A surface that mixes acidic, basic and nonpolar residues poses an awkward problem: a binder must bury enough of it to hold on while finding a partner for each charge it takes out of water. The site here, a patch of strands and loops on a gamma carbonic anhydrase family protein, is such a surface, and the binder is a nanobody. All structures and binding outcomes below are computed, not measured.

Target sequence: MNAPLILPFGGKTPRIHDSAFVAPGCVIIGDVEIGPQASIWYNCILRADINHIRLGARSNIQDGSVIHVETDYGDGGHPAIIGDDVLIGHMALVHGCTLQDRAFVGMGAIVMDGCVIEGDAMLAAGAMLTPGKRMPSGQLWSGRPAKYMRDLSETDILGMQRGVKGYVHEAGLHAAALKAVAERP

Starting nanobody: QVQLVESGGGLVQAGDSLRLSCAASGLTPSIFYMGWFRQAPGREREFVASIRWSGGSTYGTDSVKGRFAISRDNAKNTMYLQMNSLKPEDTAVYYCAATNRVFRESEYDYWGQGTQVTVSS

Folding the sequences together gives this model.
Amino acid sequence: MNAPLILPFGGKTPRIHDSAFVAPGCVIIGDVEIGPQASIWYNCILRADINHIRLGARSNIQDGSVIHVETDYGDGGHPAIIGDDVLIGHMALVHGCTLQDRAFVGMGAIVMDGCVIEGDAMLAAGAMLTPGKRMPSGQLWSGRPAKYMRDLSETDILGMQRGVKGYVHEAGLHAAALKAVAERP
Amino acid sequence: QVQLVESGGGLVQAGDSLRLSCAASGLTPSIFYMGWFRQAPGREREFVASIRWSGGSTYGTDSVKGRFAISRDNAKNTMYLQMNSLKPEDTAVYYCAATNRVFRESEYDYWGQGTQVTVSS
């Protein structure tokens, strides 16, 4: 398992809060900021070579996911703006979009340029949110292309929040485990 | 591009209240934090208060704790600073600022022109 590759690009160096967890196998390039208690899980790629990536506090990007951006042609382009307490499931593709605080991206989902997932909205596993779409708060969307499926219940939203908190806790456990291995003679 | 316009400054007496407003326009959805800074004559600009733009969590410097309250109205894209129990030491030019940085104490990228608050004895 390779140490994370954290690479400056175009005069920009990734800035990662000391309390964040970045797992082995990650590649983090360029204009990236990662907030406190955030976690980037094994083999993720965050490539901010042609626009910026922002990841808020306690958010997680799960194993094998890819975050990329759309270049700025003079109108700002499509950076990836990910708020606080966001969960991005395994092997997701998050491209040039805004995920507001407490948004949820299911494993294997695709979020394309210009999309907005509002807080407490969920994109189901395997779904594809096509360019420019906005998912309102409290809704579950599914399918390829993704469409409204149903409203989320209070129980659903609380479960999403517990998932985020669980990843903050698990990041601490993984950080300790990796440190212990590195210190063995 | 984000543009910020402050209003609500003025001359008041110690103990009075005043509310500052900051109207934001432009690409505001990318903003992580908005905040108030102030600069008294002959002193460096100092942080007063900030708010997490989407979530509403607030942070303030110790010298104004309990007296100043920051708030927002997202429908109007406007941030407020309610200043109560004003003291002569609060006399300064107050600046509205915004950042798309995820670190609360990072440099701010967008600044208003400033509004003068003068508190007389």

Numbering runs sequentially along each chain and follows no antibody scheme. Every mutation is in the nanobody and is judged against the template, the best design so far.

What happens with R52E and S54V? In the nanobody's CDR2, Arg52 forms salt bridges with target Asp84 and Asp101, and Ser54 hydrogen-bonds to that same Asp101. The pair is predicted to destabilize the complex severely. No reliable pose emerges, probably because glutamate repels the aspartates and valine has no hydroxyl to offer them.

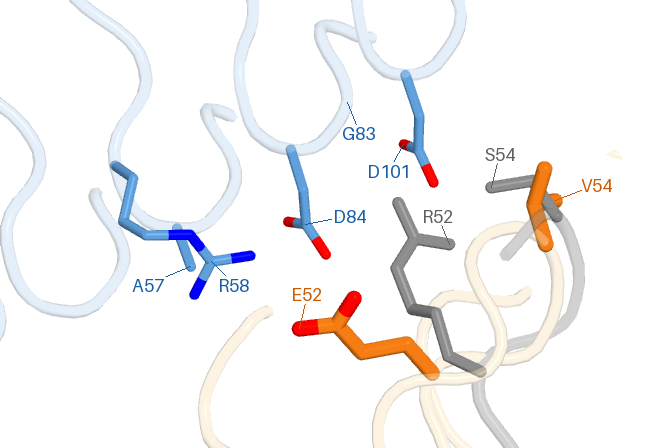
R52E and S54V near target Asp84 and Asp101, with old side chains in gray, new ones in orange and target residues in blue. These views use one predicted model apiece and draw its polar contacts as dashes; only those that persist from model to model count as bonds in the text.

How do F103Q and S106D fare in CDR3? Phe103 rests against target Arg15, His17, Glu33 and Ile34, while Ser106 grazes Arg15. Predicted binding is weaker. Asp106 gains a salt bridge to target Arg15, but Gln103 packs only against His17, suggesting that the new charge pair cannot repay the loss of the ring.

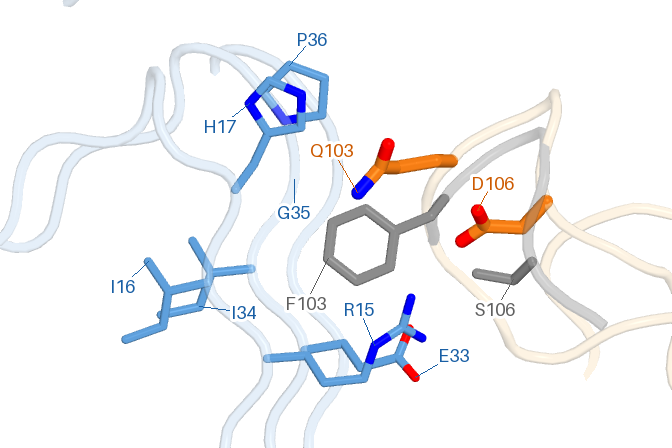
F103Q and S106D beside target Arg15, His17, Glu33 and Ile34.

What if R52D and S54H replace the CDR2 residues that bond to target Asp84 and Asp101? The variant is expected to be a much weaker binder. Its placement is uncertain, and like charges facing each other are again a plausible cause, though the histidine may contribute.

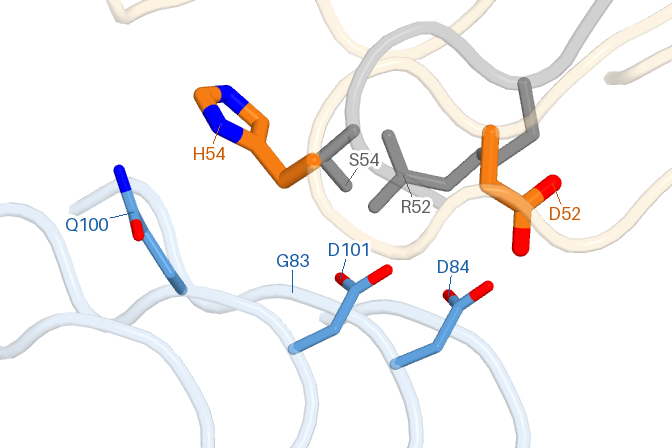
R52D and S54H with target Asp84 and Asp101.

What do S54I and F103W do? Ser54 bonds to target Asp101, and Phe103 covers the patch around target His17. Together they are predicted to be highly damaging. With no trustworthy structure, a lost hydrogen bond and an oversized ring remain equally possible explanations.

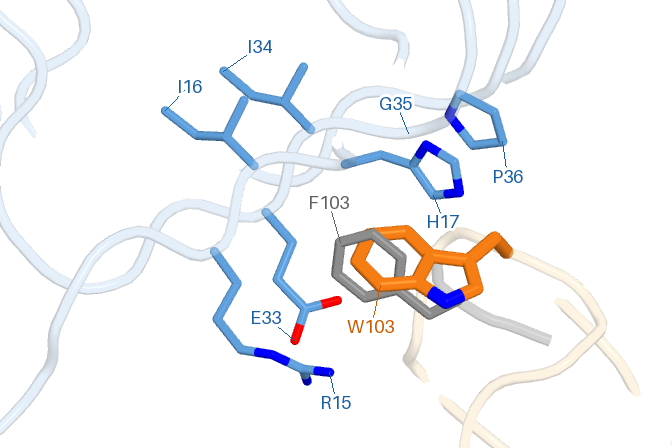
F103W among target Arg15, His17, Glu33 and Ile34.

And F32W with V102Y? Phe32, in CDR1, lies on target Arg54, Gly56 and Gly83. Val102, in CDR3, touches target Glu33 and Arg54 and hydrogen-bonds to Glu33 through its backbone. Predicted binding is far weaker, and no clear pose forms. Tyrosine may be too bulky to let that backbone approach, but this pair cannot separate the two mutations.

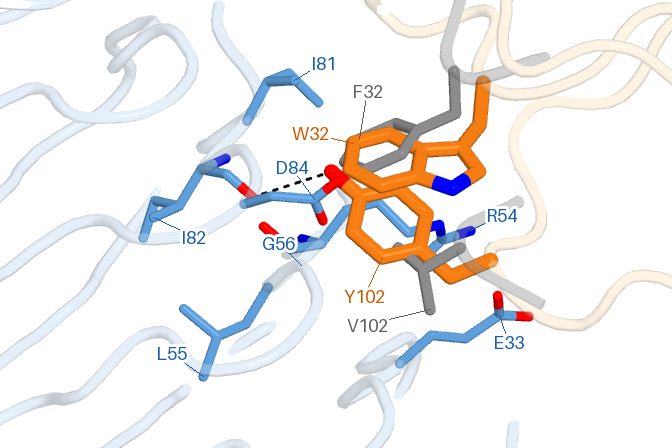
F32W and V102Y near target Glu33, Arg54 and Gly56.

What follows when R52F and S54G take the place of the arginine and serine facing target Asp84 and Asp101? The change is predicted to be very harmful, leaving no dependable pose. No negative charge is added this time, so simply depriving the aspartates of their partners may be enough.

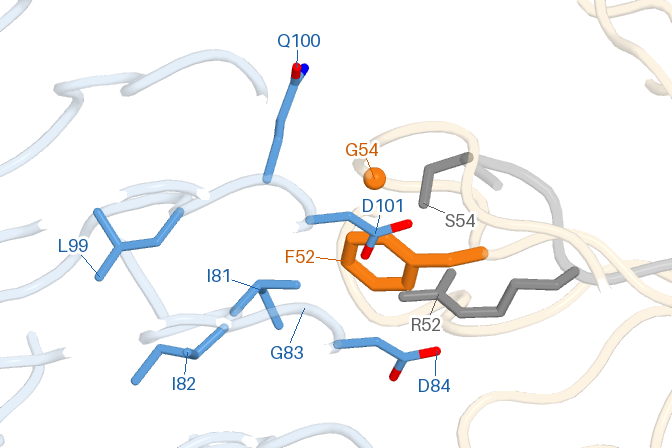
R52F and S54G near target Gly83, Asp84 and Asp101.

How does CDR3 respond to R101H and S106G? Arg101 makes a salt bridge with target Glu33 while sitting close to the positive Arg15 and Arg54; Ser106 only brushes Arg15. The pair is predicted to stabilize the complex and becomes the template. His101 packs against and hydrogen-bonds to target Glu33, and Gly106 has no lasting contact. The nanobody's Phe32 also reaches target Ile81, and its Arg52 packs on Asp84. A mostly neutral histidine probably satisfies the glutamate without repelling the arginines, although glycine may help too.

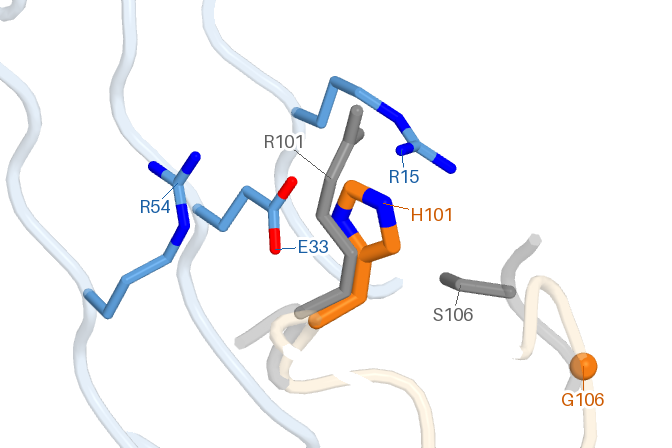
R101H and S106G with target Arg15, Glu33 and Arg54.

What about R52Y and G55D in CDR2? Arg52 now lies against target Asp84 and pairs with Asp101, while Gly55 skims target Asp101 and Arg102. The result is predicted to destabilize the complex greatly. Tyr52 packs on and hydrogen-bonds to target Asp84, Asp55 finds no steady partner, and the pose shifts, pulling the nanobody's Val102 off target Ile34 and Arg54. A neutral hydrogen bond seems a poor substitute for the salt bridge, especially with another acid nearby.

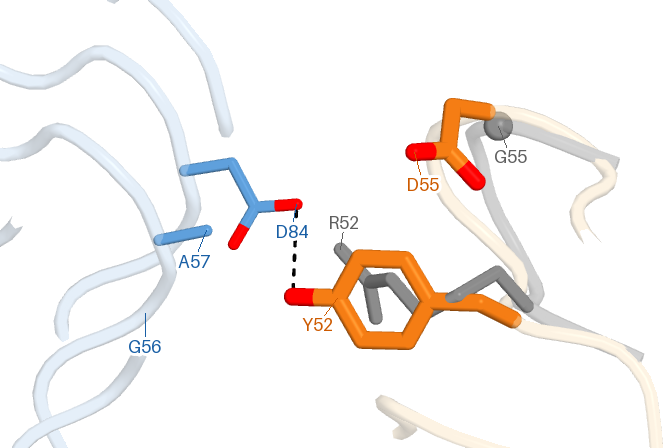
R52Y and G55D near target Gly56, Ala57 and Asp84, with the old binder overlaid on the new pose.

Where do F32M and S54L lead? Phe32 spans target Gly56, Ile81, Ile82 and Gly83, and Ser54 now only grazes target Asp101. This variant is expected to be a weaker binder. Met32 packs only on target Arg54, and Leu54 just reaches target Gln100. A flexible chain probably covers this glycine-lined surface less well than a flat ring.

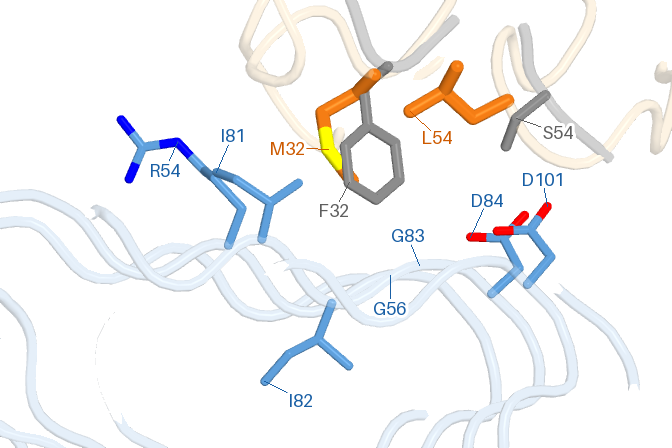
F32M and S54L with target Arg54, Gly56, Ile81, Gly83 and Asp101.

What is the effect of R52N and V102H? Arg52 holds the target's aspartates, and Val102 nestles among target Glu33, Ile34, Gly35 and Arg54. Predicted binding is much weaker, with no convincing pose. Losing the positive charge could explain this, as could crowding valine's niche with a polar ring.

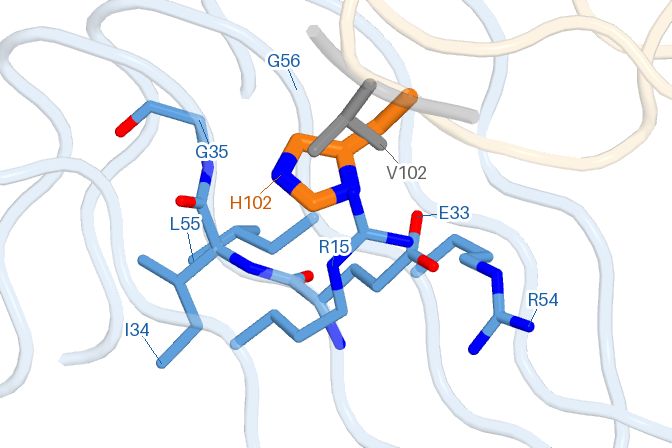
V102H among target Glu33, Ile34, Gly35 and Arg54.

How do F103L and R104Q compare with the template? In CDR3, Phe103 contacts target Arg15, His17 and Glu33, and Arg104 lies near the like-charged target Arg58. The mutations are predicted to be strongly damaging. Leu103 packs on target His17 and Pro36 instead, and Gln104 makes only glancing contact. Neither removing the repulsion nor a new hydrogen bond from His101 to target Arg15 appears to offset the missing ring.

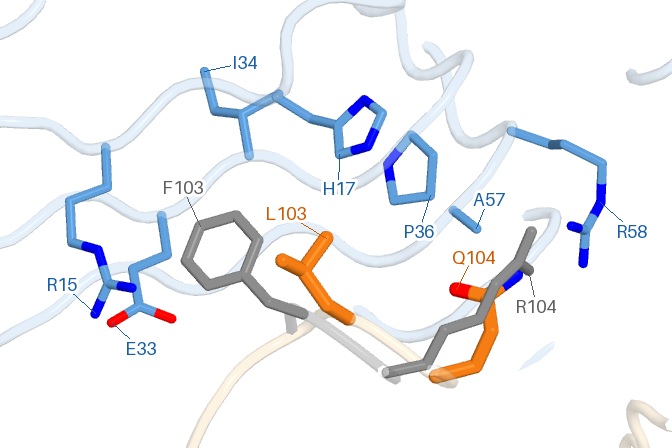
F103L and R104Q near target Arg15, His17, Pro36 and Arg58.

What comes of Y33N and F103K? Tyr33, in CDR1, lightly touches target Ala57 and Asp84, and Phe103 sits against target Arg15, His17 and Glu33. The variant is expected to be a far weaker binder, and its position is unresolved. Lysine may trade aromatic packing for repulsion by target Arg15, while the tyrosine's share is unknown.

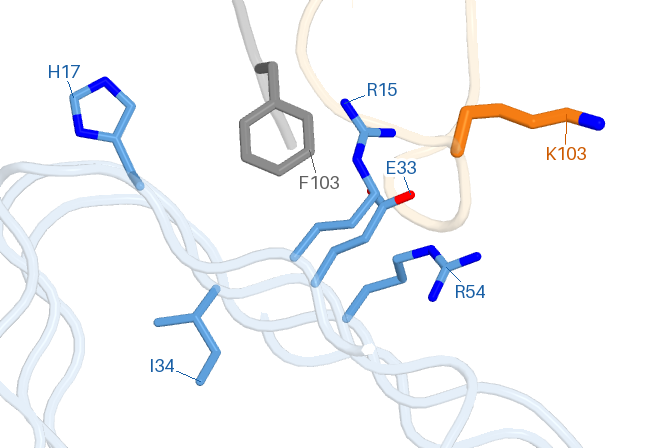
F103K overlaid on the template's pose, with target Arg15, His17 and Glu33.

What do G55D and N100D bring? Gly55 is at the fringe of target Asp101 and Arg102, and Asn100, in CDR3, at the fringe of target Arg54. They are predicted to be severely harmful, and no credible pose results. Such light contacts do not explain it, though an acid near target Asp101, or lost glycine flexibility, might.

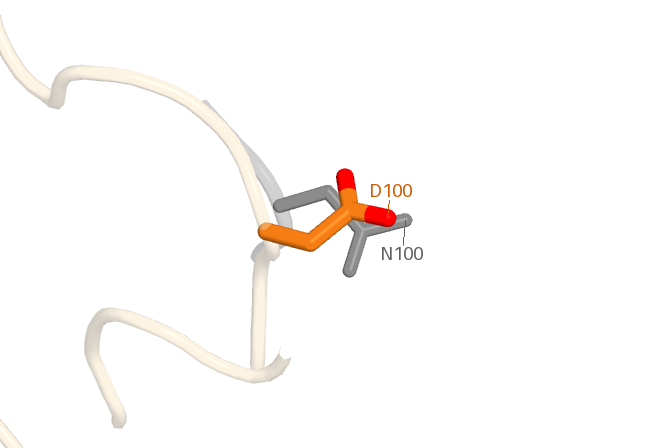
N100D overlaid on the template's pose, with no target residue close enough to draw.

What if F103L is paired with S57A? Ser57, in CDR2, has no steady target contact, whereas Phe103 covers target Arg15, His17 and Glu33. Predicted binding is far weaker. Ala57 stays clear of the target, and Leu103 again settles on target His17 and Pro36. Two similar results with different companion mutations point to the leucine, which likely cannot match a ring's flat face against arginine and histidine.

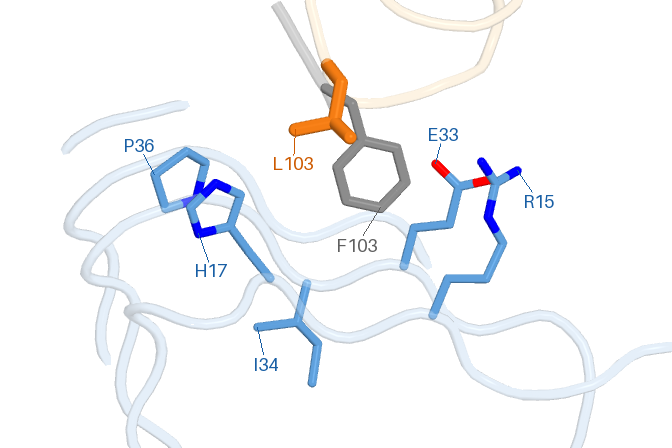
F103L with target Arg15, His17, Glu33 and Pro36.

How do F32N and H101R turn out? Phe32 lies across target Gly56, Ile81, Ile82 and Gly83, and His101 bonds to target Glu33. They are predicted to destabilize the complex badly, leaving no reliable pose. The starting design docked with Arg101, so suspicion falls mainly on the small, polar asparagine, with renewed repulsion perhaps adding to the cost.

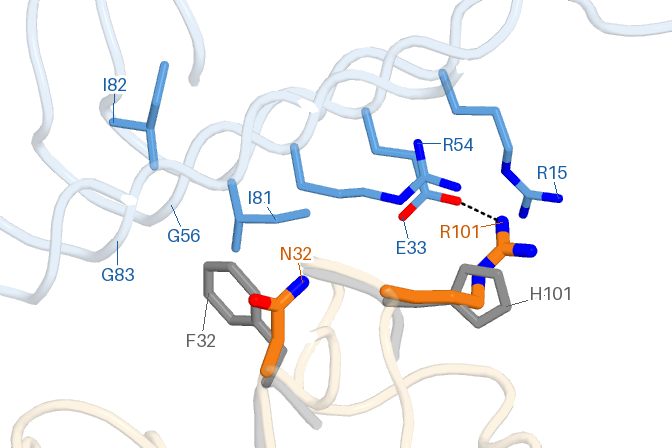
F32N and H101R near target Arg15, Glu33, Arg54, Gly56 and Ile81.

What happens when F32W comes with N100T? Phe32 covers the same surface around target Gly56 and Gly83, and Asn100 barely meets target Arg54. This combination is predicted to be advantageous and becomes the template. Trp32 packs on target Arg54, Leu55, Gly56 and Gly83, and Thr100 makes a backbone hydrogen bond with Arg54. The nanobody's Ser54 regains its bond to target Asp101, though Val102 loses some packing. Either mutation could supply the gain, and tryptophan's fit here suggests that V102Y was the trouble in the earlier pairing.

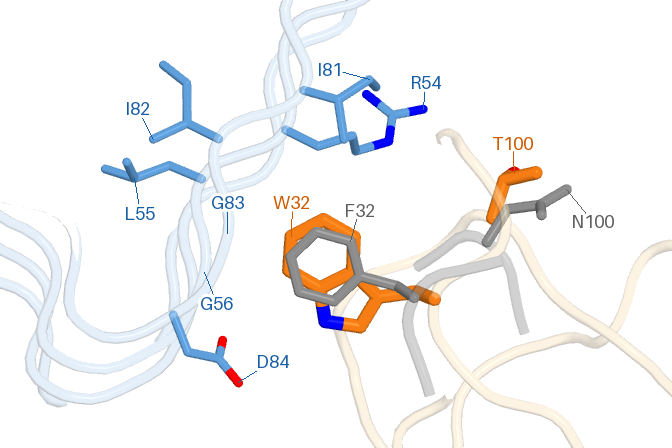
F32W and N100T with target Arg54, Leu55, Gly56 and Gly83.

What of G55N and F103V? Gly55 skirts target Asp101, and Phe103 still rests on target Arg15, His17 and Glu33. The variant is expected to be a much weaker binder, with no well-defined pose. Valine is probably too short to span that patch, and the CDR2 turn may also need its glycine.

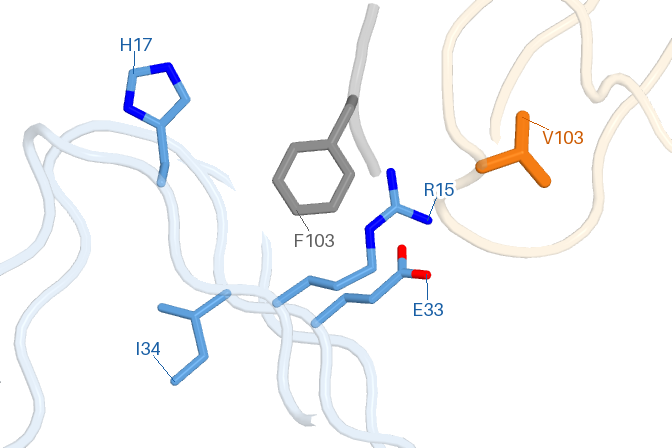
F103V overlaid on the template's pose, with target Arg15, His17 and Glu33.

How do P29S and R104W fare? Pro29, in CDR1, brushes target Ile81 and Thr98, and Arg104 now has no steady target contact. The pair is predicted to be helpful and becomes the template. Trp104 packs on target Pro36 and Ala57, while Ser29 makes no lasting contact. The nanobody's Trp32 leaves target Leu55, reaches Ile81 and Ile82, and hydrogen-bonds to Asp84. The newly covered nonpolar surface is a likely benefit, although removing proline may also let CDR1 settle.

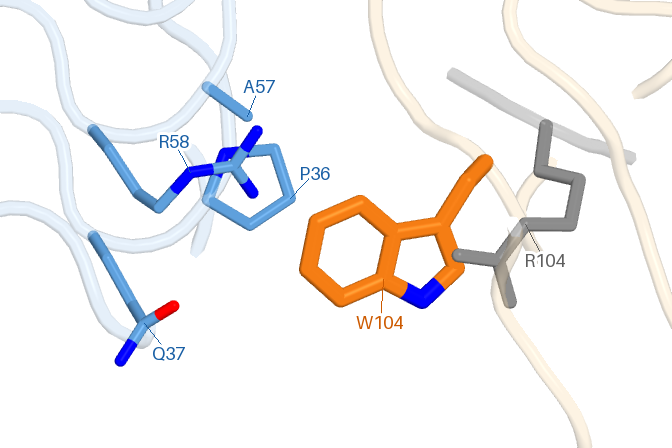
R104W beside target Pro36, Gln37, Ala57 and Arg58.

That design is the best overall. It carries P29S, F32W, N100T, R101H, R104W and S106G, has a confidently modelled interface, and is expected to be a much stronger binder than the start.

Final nanobody: QVQLVESGGGLVQAGDSLRLSCAASGLTSSIWYMGWFRQAPGREREFVASIRWSGGSTYGTDSVKGRFAISRDNAKNTMYLQMNSLKPEDTAVYYCAATTHVFWEGEYDYWGQGTQVTVSS

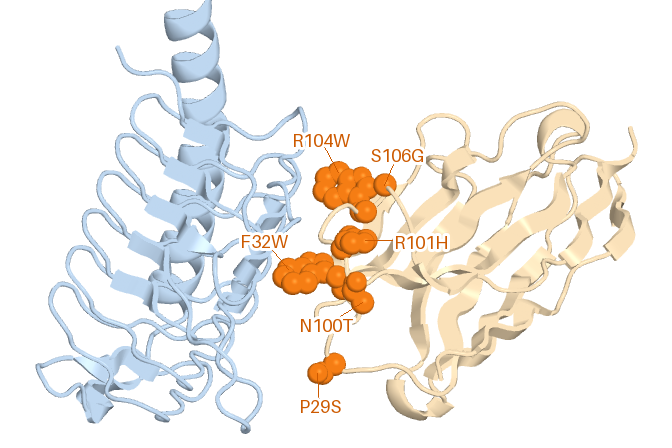
The whole final complex, with the target in pale blue, the nanobody in pale orange and side chains that differ from the start as orange spheres.

For this target, the predictions favor aromatic rings on the exposed surfaces and carefully placed charge. The nanobody's position 32 suits a large ring, tryptophan in the best design, over target Gly56 and Ile81 to Gly83. Position 103 suits phenylalanine against target Arg15, His17 and Glu33, and position 104 accommodates tryptophan on target Pro36 and Ala57. Arginine at 52 pairs with target Asp84 and Asp101, histidine at 101 bonds to target Glu33 and Arg15, and a compact valine at 102 keeps its backbone against Glu33.

The predictions argue against acids in CDR2, replacing the nanobody's Arg52 or Phe103, nonaromatic residues at 32, bulky rings at 102 and probably arginine at 101, with weaker support for keeping its Ser54 and Gly55. Because every trial changes two residues, each preference for a single position remains an inference.